A proline at the end of a short strand offers a binder a small, rigid, nonpolar surface among charged and polar neighbors. It belongs to the target, a response regulator receiver protein from Chitinophaga, and the binder is an antibody Fv.

Target sequence: MQKPLLLLIKDTTREKIENEEILYATVEKHYTKIVLINDRNFIVRTSLRRFEKRLPPNLFIRIHKNYIVCLRHIRYVDTVVTMKNGEPLPISKEFKESFLSNFDII

Starting Fv: VH: EVQLQQSGPELVKPGASVKMSCKASGYTFTNYLVHWVKQKPGQGLEWIGFIYAKFDYIKYNEKFKGKATLTSDKSSSTAYMELSSLTSKDSAVYYCARHNIYYGKIDYWGQGTTLTVSS VL: DVLMTQTPLSLPVSLGDQASISCRSSQSLLDNDGISLLEWYLQKPGQSPKLLIYKASKRFSGVPDRFSGSGSGTDFTLKISRVEAEDLGVYYCFQFLFLPFTFGGGTKLEIK

Every structure and every effect on binding here is a computer prediction, not a measurement. H: and L: mark the antibody's heavy and light chains, each numbered sequentially, and target residues have no prefix. Each mutant is compared with the parent, the best design so far.

## Two rings in CDR-H2

Problem: H:Phe55 packs on Tyr67 and Pro90, while H:Tyr57 hydrogen-bonds to Asp78 and packs on Val80 and Pro88. What do H:Phe55Leu and H:Tyr57Met do together?

Solution: Predicted binding is reduced, and the parent stays. No reliable pose emerges. Methionine cannot supply tyrosine's hydroxyl, a plausible cost, though either mutation could be responsible.

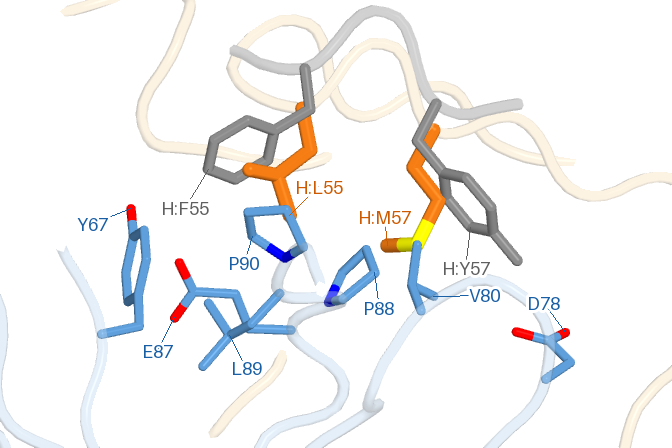
H:Phe55Leu and H:Tyr57Met, laid onto the parent's pose near Tyr67, Asp78 and Pro88, with old side chains gray, new ones orange and target residues blue. Only one of the repeated predictions is pictured each time, with dashes for its possible hydrogen bonds; only those that persist from model to model count as bonds in the text.

## Serine in CDR-H3

Problem: H:Tyr102 hydrogen-bonds to Lys33. What happens with H:Tyr102Ser?

Solution: The mutant is predicted to bind more weakly and is dropped. Its placement is uncertain. Serine may be too short to reach Lys33, with nothing in this parent to compensate.

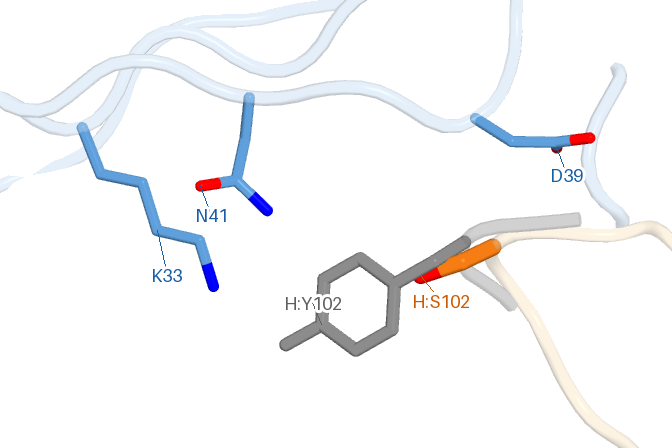
H:Tyr102Ser near Lys33 and Asp39.

## Trading aromatic and aliphatic

Problem: H:Phe55 rests on Tyr67 and Pro90, and L:Leu99 on Tyr76. How do H:Phe55Ile and L:Leu99Tyr fare?

Solution: Predicted binding is improved, making this the parent. H:Ile55 packs along Pro88, Leu89 and Pro90, L:Tyr99 keeps the Tyr76 contact, and H:Phe50 now meets Pro88. Branched isoleucine probably suits this nonpolar stretch, but the pair shares the credit.

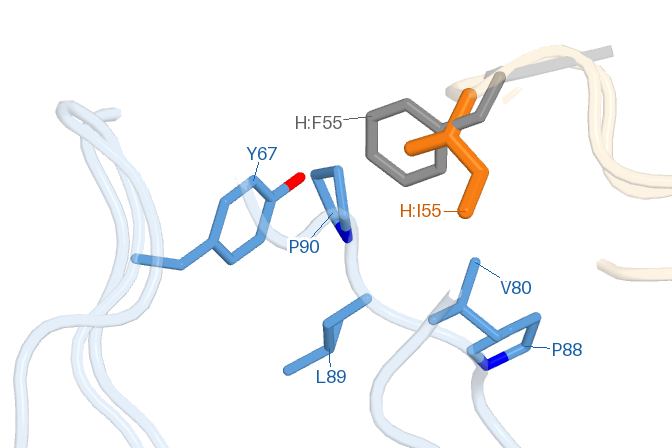
H:Phe55Ile beside Pro88, Leu89 and Pro90.

## An acid in CDR-L1

Problem: L:Asn32 only brushes Arg72, Ile74 and Lys84. What does L:Asn32Asp do here?

Solution: Predicted binding is essentially unchanged, so the parent stands. The aspartate packs on Lys84 and forms a salt bridge with it. Stripping water from the charges may cost as much as their pairing returns.

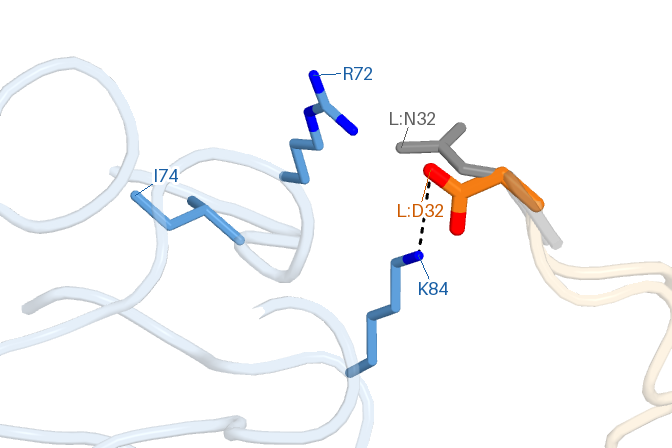
L:Asn32Asp near Arg72, Ile74 and Lys84.

## A ring in CDR-H3

Problem: H:Ile101 packs on Glu87, and its backbone hydrogen-bonds to Asn85. What follows from H:Ile101Phe?

Solution: This mutant is predicted to bind more tightly and becomes the parent. The phenylalanine lies along Asn85, Gly86, Glu87 and Pro88. Glycine leaves the backbone exposed, so a flat ring can probably settle close, outweighing the lost hydrogen bond.

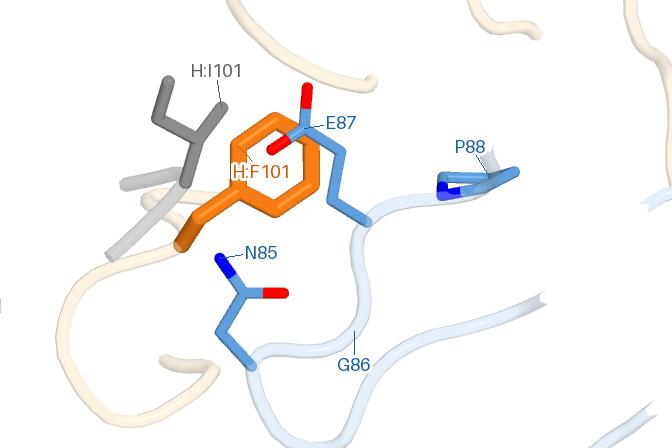
H:Ile101Phe with Asn85, Gly86, Glu87 and Pro88.

## Shrinking two tyrosines

Problem: H:Tyr52 hydrogen-bonds to Glu87 and packs on it and Pro88, while H:Tyr103 grazes Ile37, Asn38 and Asp39. What about H:Tyr52Thr with H:Tyr103Gly?

Solution: The pair is computed to be unfavorable and is discarded. H:Thr52 scarcely reaches Pro88. New hydrogen bonds, from the H:Gly103 backbone to Asp39 and from H:His99 to the Asn85 backbone, apparently cannot repay the lost ring packing.

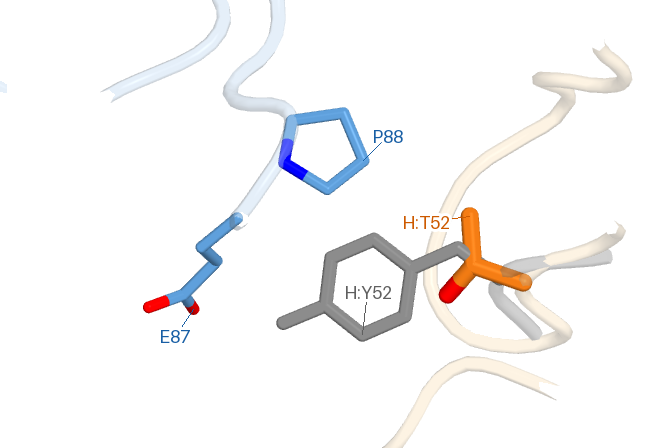
H:Tyr52Thr beside Glu87 and Pro88.

## A hydroxyl in CDR-L1

Problem: In the present parent, L:Asn32 hydrogen-bonds to Lys84. Does L:Asn32Ser matter?

Solution: Predicted binding stays about level, and the mutation is not kept. Serine makes the same hydrogen bond, suggesting that either small polar side chain serves.

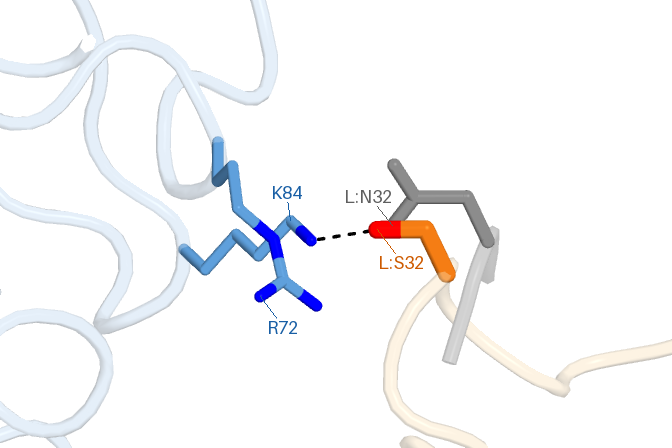
L:Asn32Ser near Arg72 and Lys84.

## Exchanging aromatics

Problem: H:Phe101 covers Asn85 through Pro88, and H:Tyr103 lightly touches Ile37 through Asp39. How do H:Phe101Trp and H:Tyr103Phe compare?

Solution: Predicted binding is reduced, leaving the parent in place. H:Trp101 covers the same stretch and H:Phe103 packs on Asp39, so the contacts do not explain the loss.

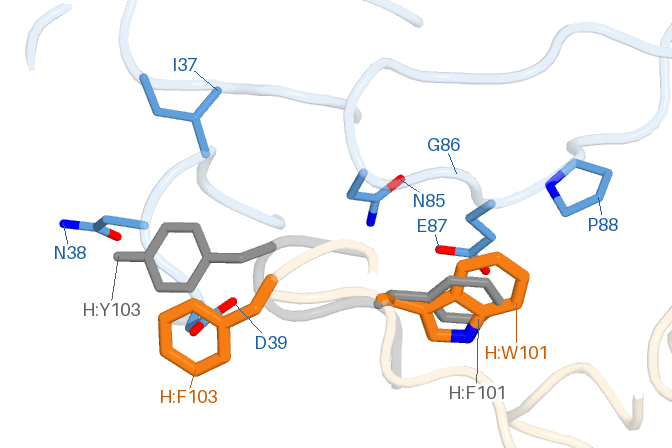
H:Phe101Trp and H:Tyr103Phe near Asn85 through Pro88 and Asp39.

## Beside Glu87 and Lys84

Problem: H:Tyr52 packs on Glu87 and Pro88 and hydrogen-bonds to Glu87, while L:Asn32 hydrogen-bonds to Lys84. What do H:Tyr52Asp and L:Asn32Phe bring?

Solution: The mutant is predicted to bind far more weakly and is set aside. The complex has no dependable pose. An aspartate could repel Glu87, and phenylalanine cannot hydrogen-bond to Lys84, so both are suspect.

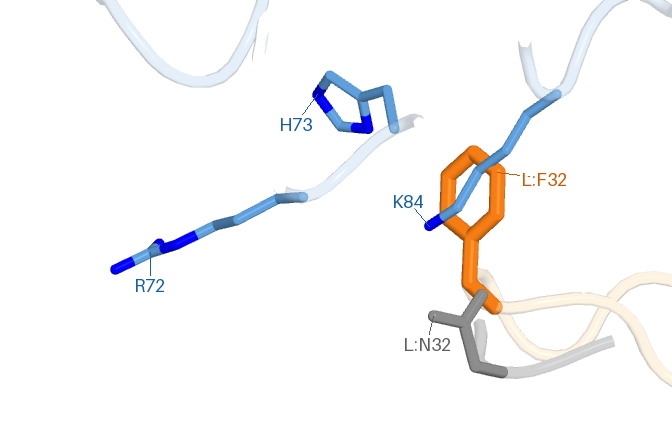
L:Asn32Phe, laid onto the parent's pose near Arg72, His73 and Lys84.

## Moving bulk along CDR-H3

Problem: H:Tyr102 now packs on Asp39 and hydrogen-bonds to its backbone, while H:Gly104 hardly touches Asn85. What if H:Tyr102Ser comes with H:Gly104Ile?

Solution: Together they are computed to be favorable, and both carry forward. H:Ser102 only skims Asp39, but H:Ile104 packs on Asn85. Since serine alone was unfavorable earlier, the added packing is the likelier cause, although the parent has changed and isoleucine is never tried alone.

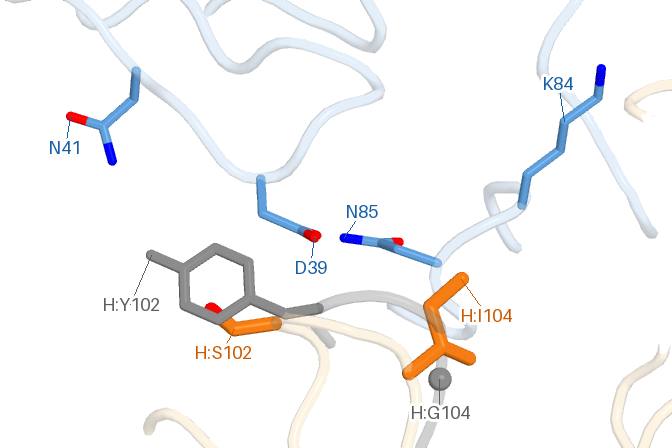
H:Tyr102Ser and H:Gly104Ile near Asp39 and Asn85.

## Around Pro88

Problem: H:Leu33 packs on Pro88, and H:Tyr57 packs on Val80 and Pro88 while hydrogen-bonding to Asp78. What comes of H:Leu33Phe with H:Tyr57Val?

Solution: Predicted binding is sharply reduced, and neither is kept. No convincing pose is found. Phenylalanine may crowd the proline, and valine lacks both ring and hydroxyl. Both replacements of H:Tyr57 accompany predicted losses, though neither is isolated.

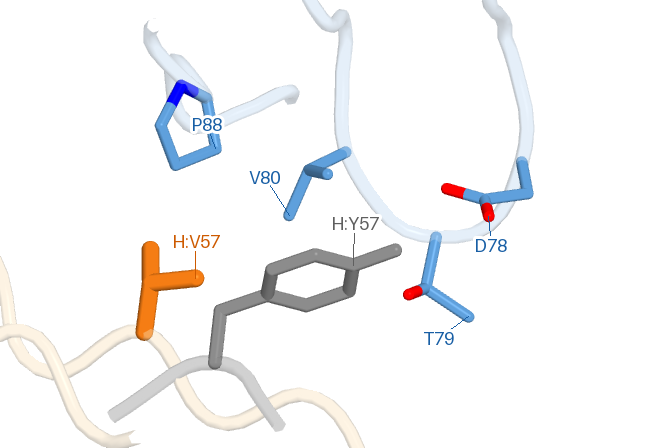
H:Tyr57Val near Asp78, Val80 and Pro88.

## CDR-H3 with CDR-L1

Problem: H:Ser102 skims Asp39, H:Ile104 packs on Asn85, L:Asn32 hydrogen-bonds to Lys84, and L:Leu37 brushes Arg75. How do H:Ser102Tyr, H:Ile104Ser, L:Asn32Asp and L:Leu37Val fare?

Solution: The set is computed to be unfavorable, so the parent remains. H:Tyr102 packs on Asp39, H:Ser104 packs on Asn85 and hydrogen-bonds to its backbone, L:Asp32 pairs with Lys84, and L:Val37 still brushes Arg75. These contacts reveal no obvious fault, though isoleucine's bulk may be missed.

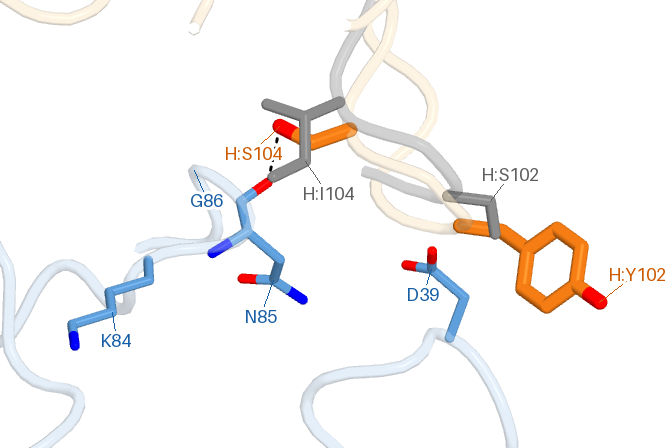
H:Ile104Ser and H:Ser102Tyr near Asn85 and Asp39.

## A hydroxyl and a methylene

Problem: H:Tyr52 hydrogen-bonds to Glu87 and packs on it and Pro88. L:Leu97 packs on Arg75, its backbone bonded to Tyr76. What do H:Tyr52Phe and L:Leu97Val change?

Solution: Predicted binding is about the same, and the parent is retained. H:Phe52 keeps only Pro88, and L:Val97 only the backbone bond. L:Asp31 switches from Arg75 to Lys84, while H:His99 and L:Asn32 gain hydrogen bonds to the target backbone, which may compensate. Set beside threonine and aspartate, this suggests that the ring at H:52 matters more than its hydroxyl.

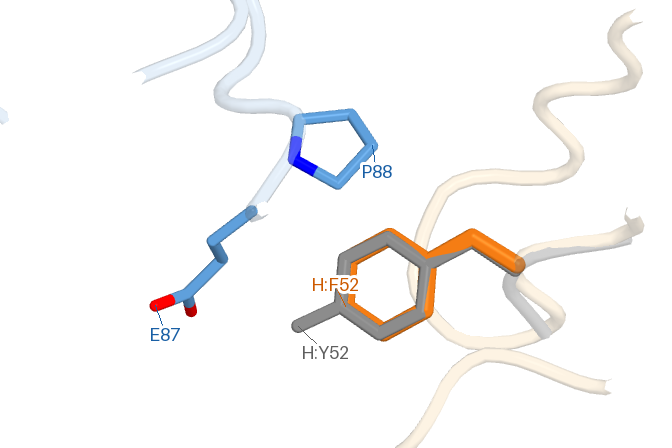
H:Tyr52Phe beside Glu87 and Pro88.

## Across three loops

Problem: H:Ser102 skims Asp39, which H:Tyr103 holds by packing and a backbone hydrogen bond. L:Asn32 bonds to Lys84, and L:Leu97 contacts Arg75 and Tyr76. What about H:Ser102Asn, H:Tyr103Trp, L:Asn32Arg and L:Leu97Pro?

Solution: This mutant is predicted to bind more weakly and is not adopted. Both new heavy-chain residues pack on Asp39, and the backbone bonds to Asp39 and Tyr76 survive, but L:Pro97 loses Arg75. L:Arg32 hydrogen-bonds to the Arg72 backbone yet sits near the positive charges of Arg72 and Lys84, a likely source of repulsion.

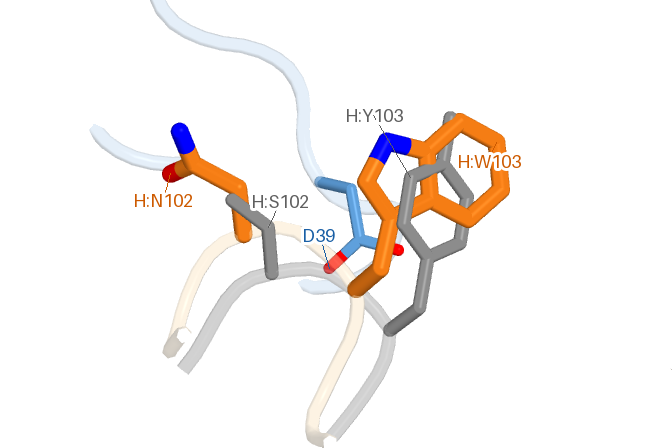
H:Tyr103Trp and H:Ser102Asn beside Asp39.

## Valine and serine

Problem: H:Ile55 spans Pro88, Leu89 and Pro90, while L:Phe98 grazes Tyr76. What is the effect of H:Ile55Val with L:Phe98Ser?

Solution: Predicted binding is reduced, and the parent holds. H:Val55 reaches only Pro90, L:Ser98 still grazes Tyr76, and H:Tyr103 loses its backbone bond to Asp39. Valine is probably too short for this stretch, though the serine may also contribute.

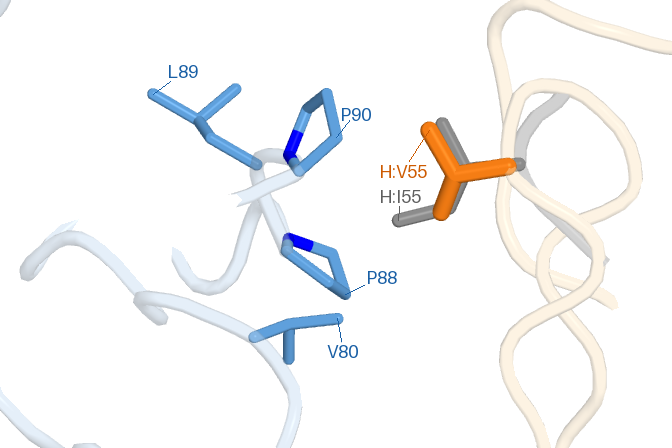
H:Ile55Val beside Pro88, Leu89 and Pro90.

## Two light-chain loops

Problem: L:Asp33 packs on Lys84 and forms a salt bridge with it, and L:Phe98 lightly touches Tyr76. What follows from L:Asp33Tyr and L:Phe98Asn?

Solution: The pair is computed to be strongly unfavorable and is dropped. L:Tyr33 packs on Ile37, His73 and Lys84 and hydrogen-bonds to His73, while L:Asn98 stays marginal. However, the Lys84 salt bridge disappears, as does the one between L:Asp31 and Arg75. Packing seems a poor substitute for charge pairing on this basic patch.

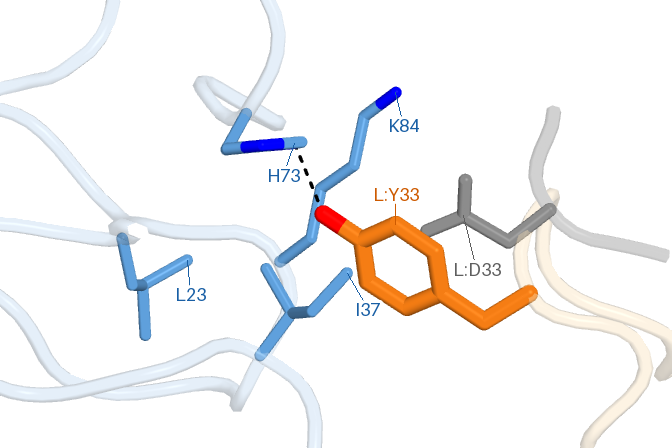
L:Asp33Tyr among Ile37, His73 and Lys84.

## Mostly outside the interface

Problem: L:Asn32 hydrogen-bonds to Lys84, whereas H:Lys105, L:Ser36 and L:Phe96 have no stable target contact. What do H:Lys105Arg, L:Asn32Ser, L:Ser36Asn and L:Phe96His do?

Solution: Predicted binding is improved, and all four enter the parent. L:Ser32 keeps the Lys84 bond, and the others still make no lasting contact. L:Asp33 gains a hydrogen bond to His73, while H:Tyr103 loses its backbone bond to Asp39. Serine alone was neutral earlier, so an indirect effect on loop shape is possible, but the contacts leave the gain unexplained.

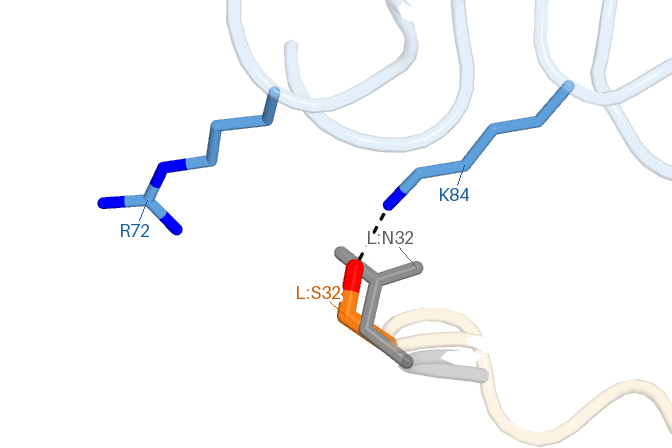
L:Asn32Ser with Arg72 and Lys84.

## Two rings in CDR-L3

Problem: L:Phe98 brushes Tyr76, and L:Tyr99 packs on it. How do L:Phe98His and L:Tyr99Ala fare?

Solution: Predicted binding is reduced, so neither carries forward. Both lose steady contact with the target, and the backbone bond from L:Leu97 to Tyr76 goes too. Bulk at L:99 probably helps seat the loop, although every mutant replacing L:Phe98 also shows a predicted loss.

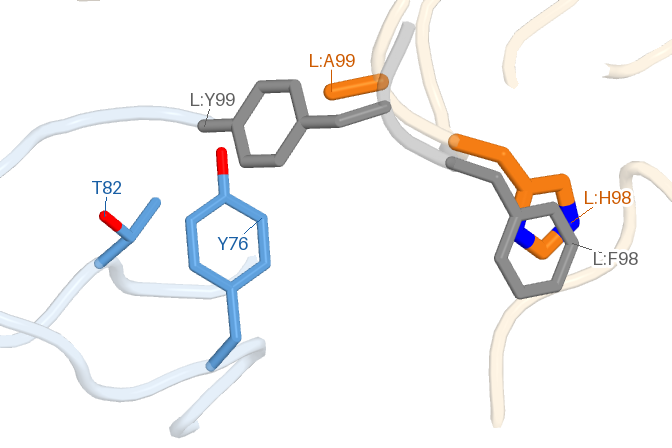
L:Tyr99Ala and L:Phe98His near Tyr76 and Thr82.

## What this target wants

The best design is the last parent, with a confidently modelled interface and predicted binding much improved over the start. It carries H:Phe55Ile, H:Ile101Phe, H:Tyr102Ser, H:Gly104Ile, H:Lys105Arg, L:Asn32Ser, L:Ser36Asn, L:Phe96His and L:Leu99Tyr.

Final Fv: VH: EVQLQQSGPELVKPGASVKMSCKASGYTFTNYLVHWVKQKPGQGLEWIGFIYAKIDYIKYNEKFKGKATLTSDKSSSTAYMELSSLTSKDSAVYYCARHNFSYIRIDYWGQGTTLTVSS VL: DVLMTQTPLSLPVSLGDQASISCRSSQSLLDSDGINLLEWYLQKPGQSPKLLIYKASKRFSGVPDRFSGSGSGTDFTLKISRVEAEDLGVYYCFQHLFYPFTFGGGTKLEIK

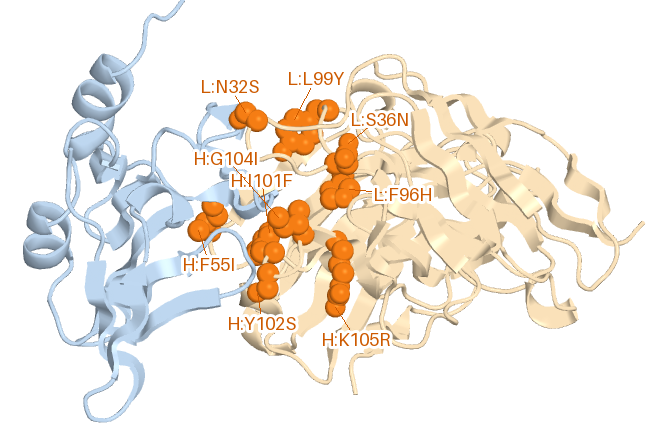
The final complex, with the target pale blue, the binder pale orange and side chains that differ from the start as orange spheres.

The predictions favor close nonpolar packing around Pro88, supplied by H:Leu33, H:Phe50, an aromatic ring at H:52, isoleucine at H:55, H:Tyr57 and phenylalanine at H:101. Of these, only the benefit of H:Phe101 is isolated. Beside this core, they favor H:Ile104 on Asn85, H:Tyr103 on Asp39, and a sizeable side chain at L:99 on Tyr76, steadied by the L:Leu97 backbone bond.

At the edges they favor complementary chemistry: H:Tyr57 and H:Lys59 facing Asp78, L:Asp31 facing Arg75, and L:Asp33 facing Lys84, with a small polar residue at L:32. Judging from combined mutations, they disfavor an acid beside Glu87, a base beside Arg72 and Lys84, replacing L:Asp33 or L:Phe98, shrinking the side chains around Pro88, and enlarging H:Leu33 or H:Phe101.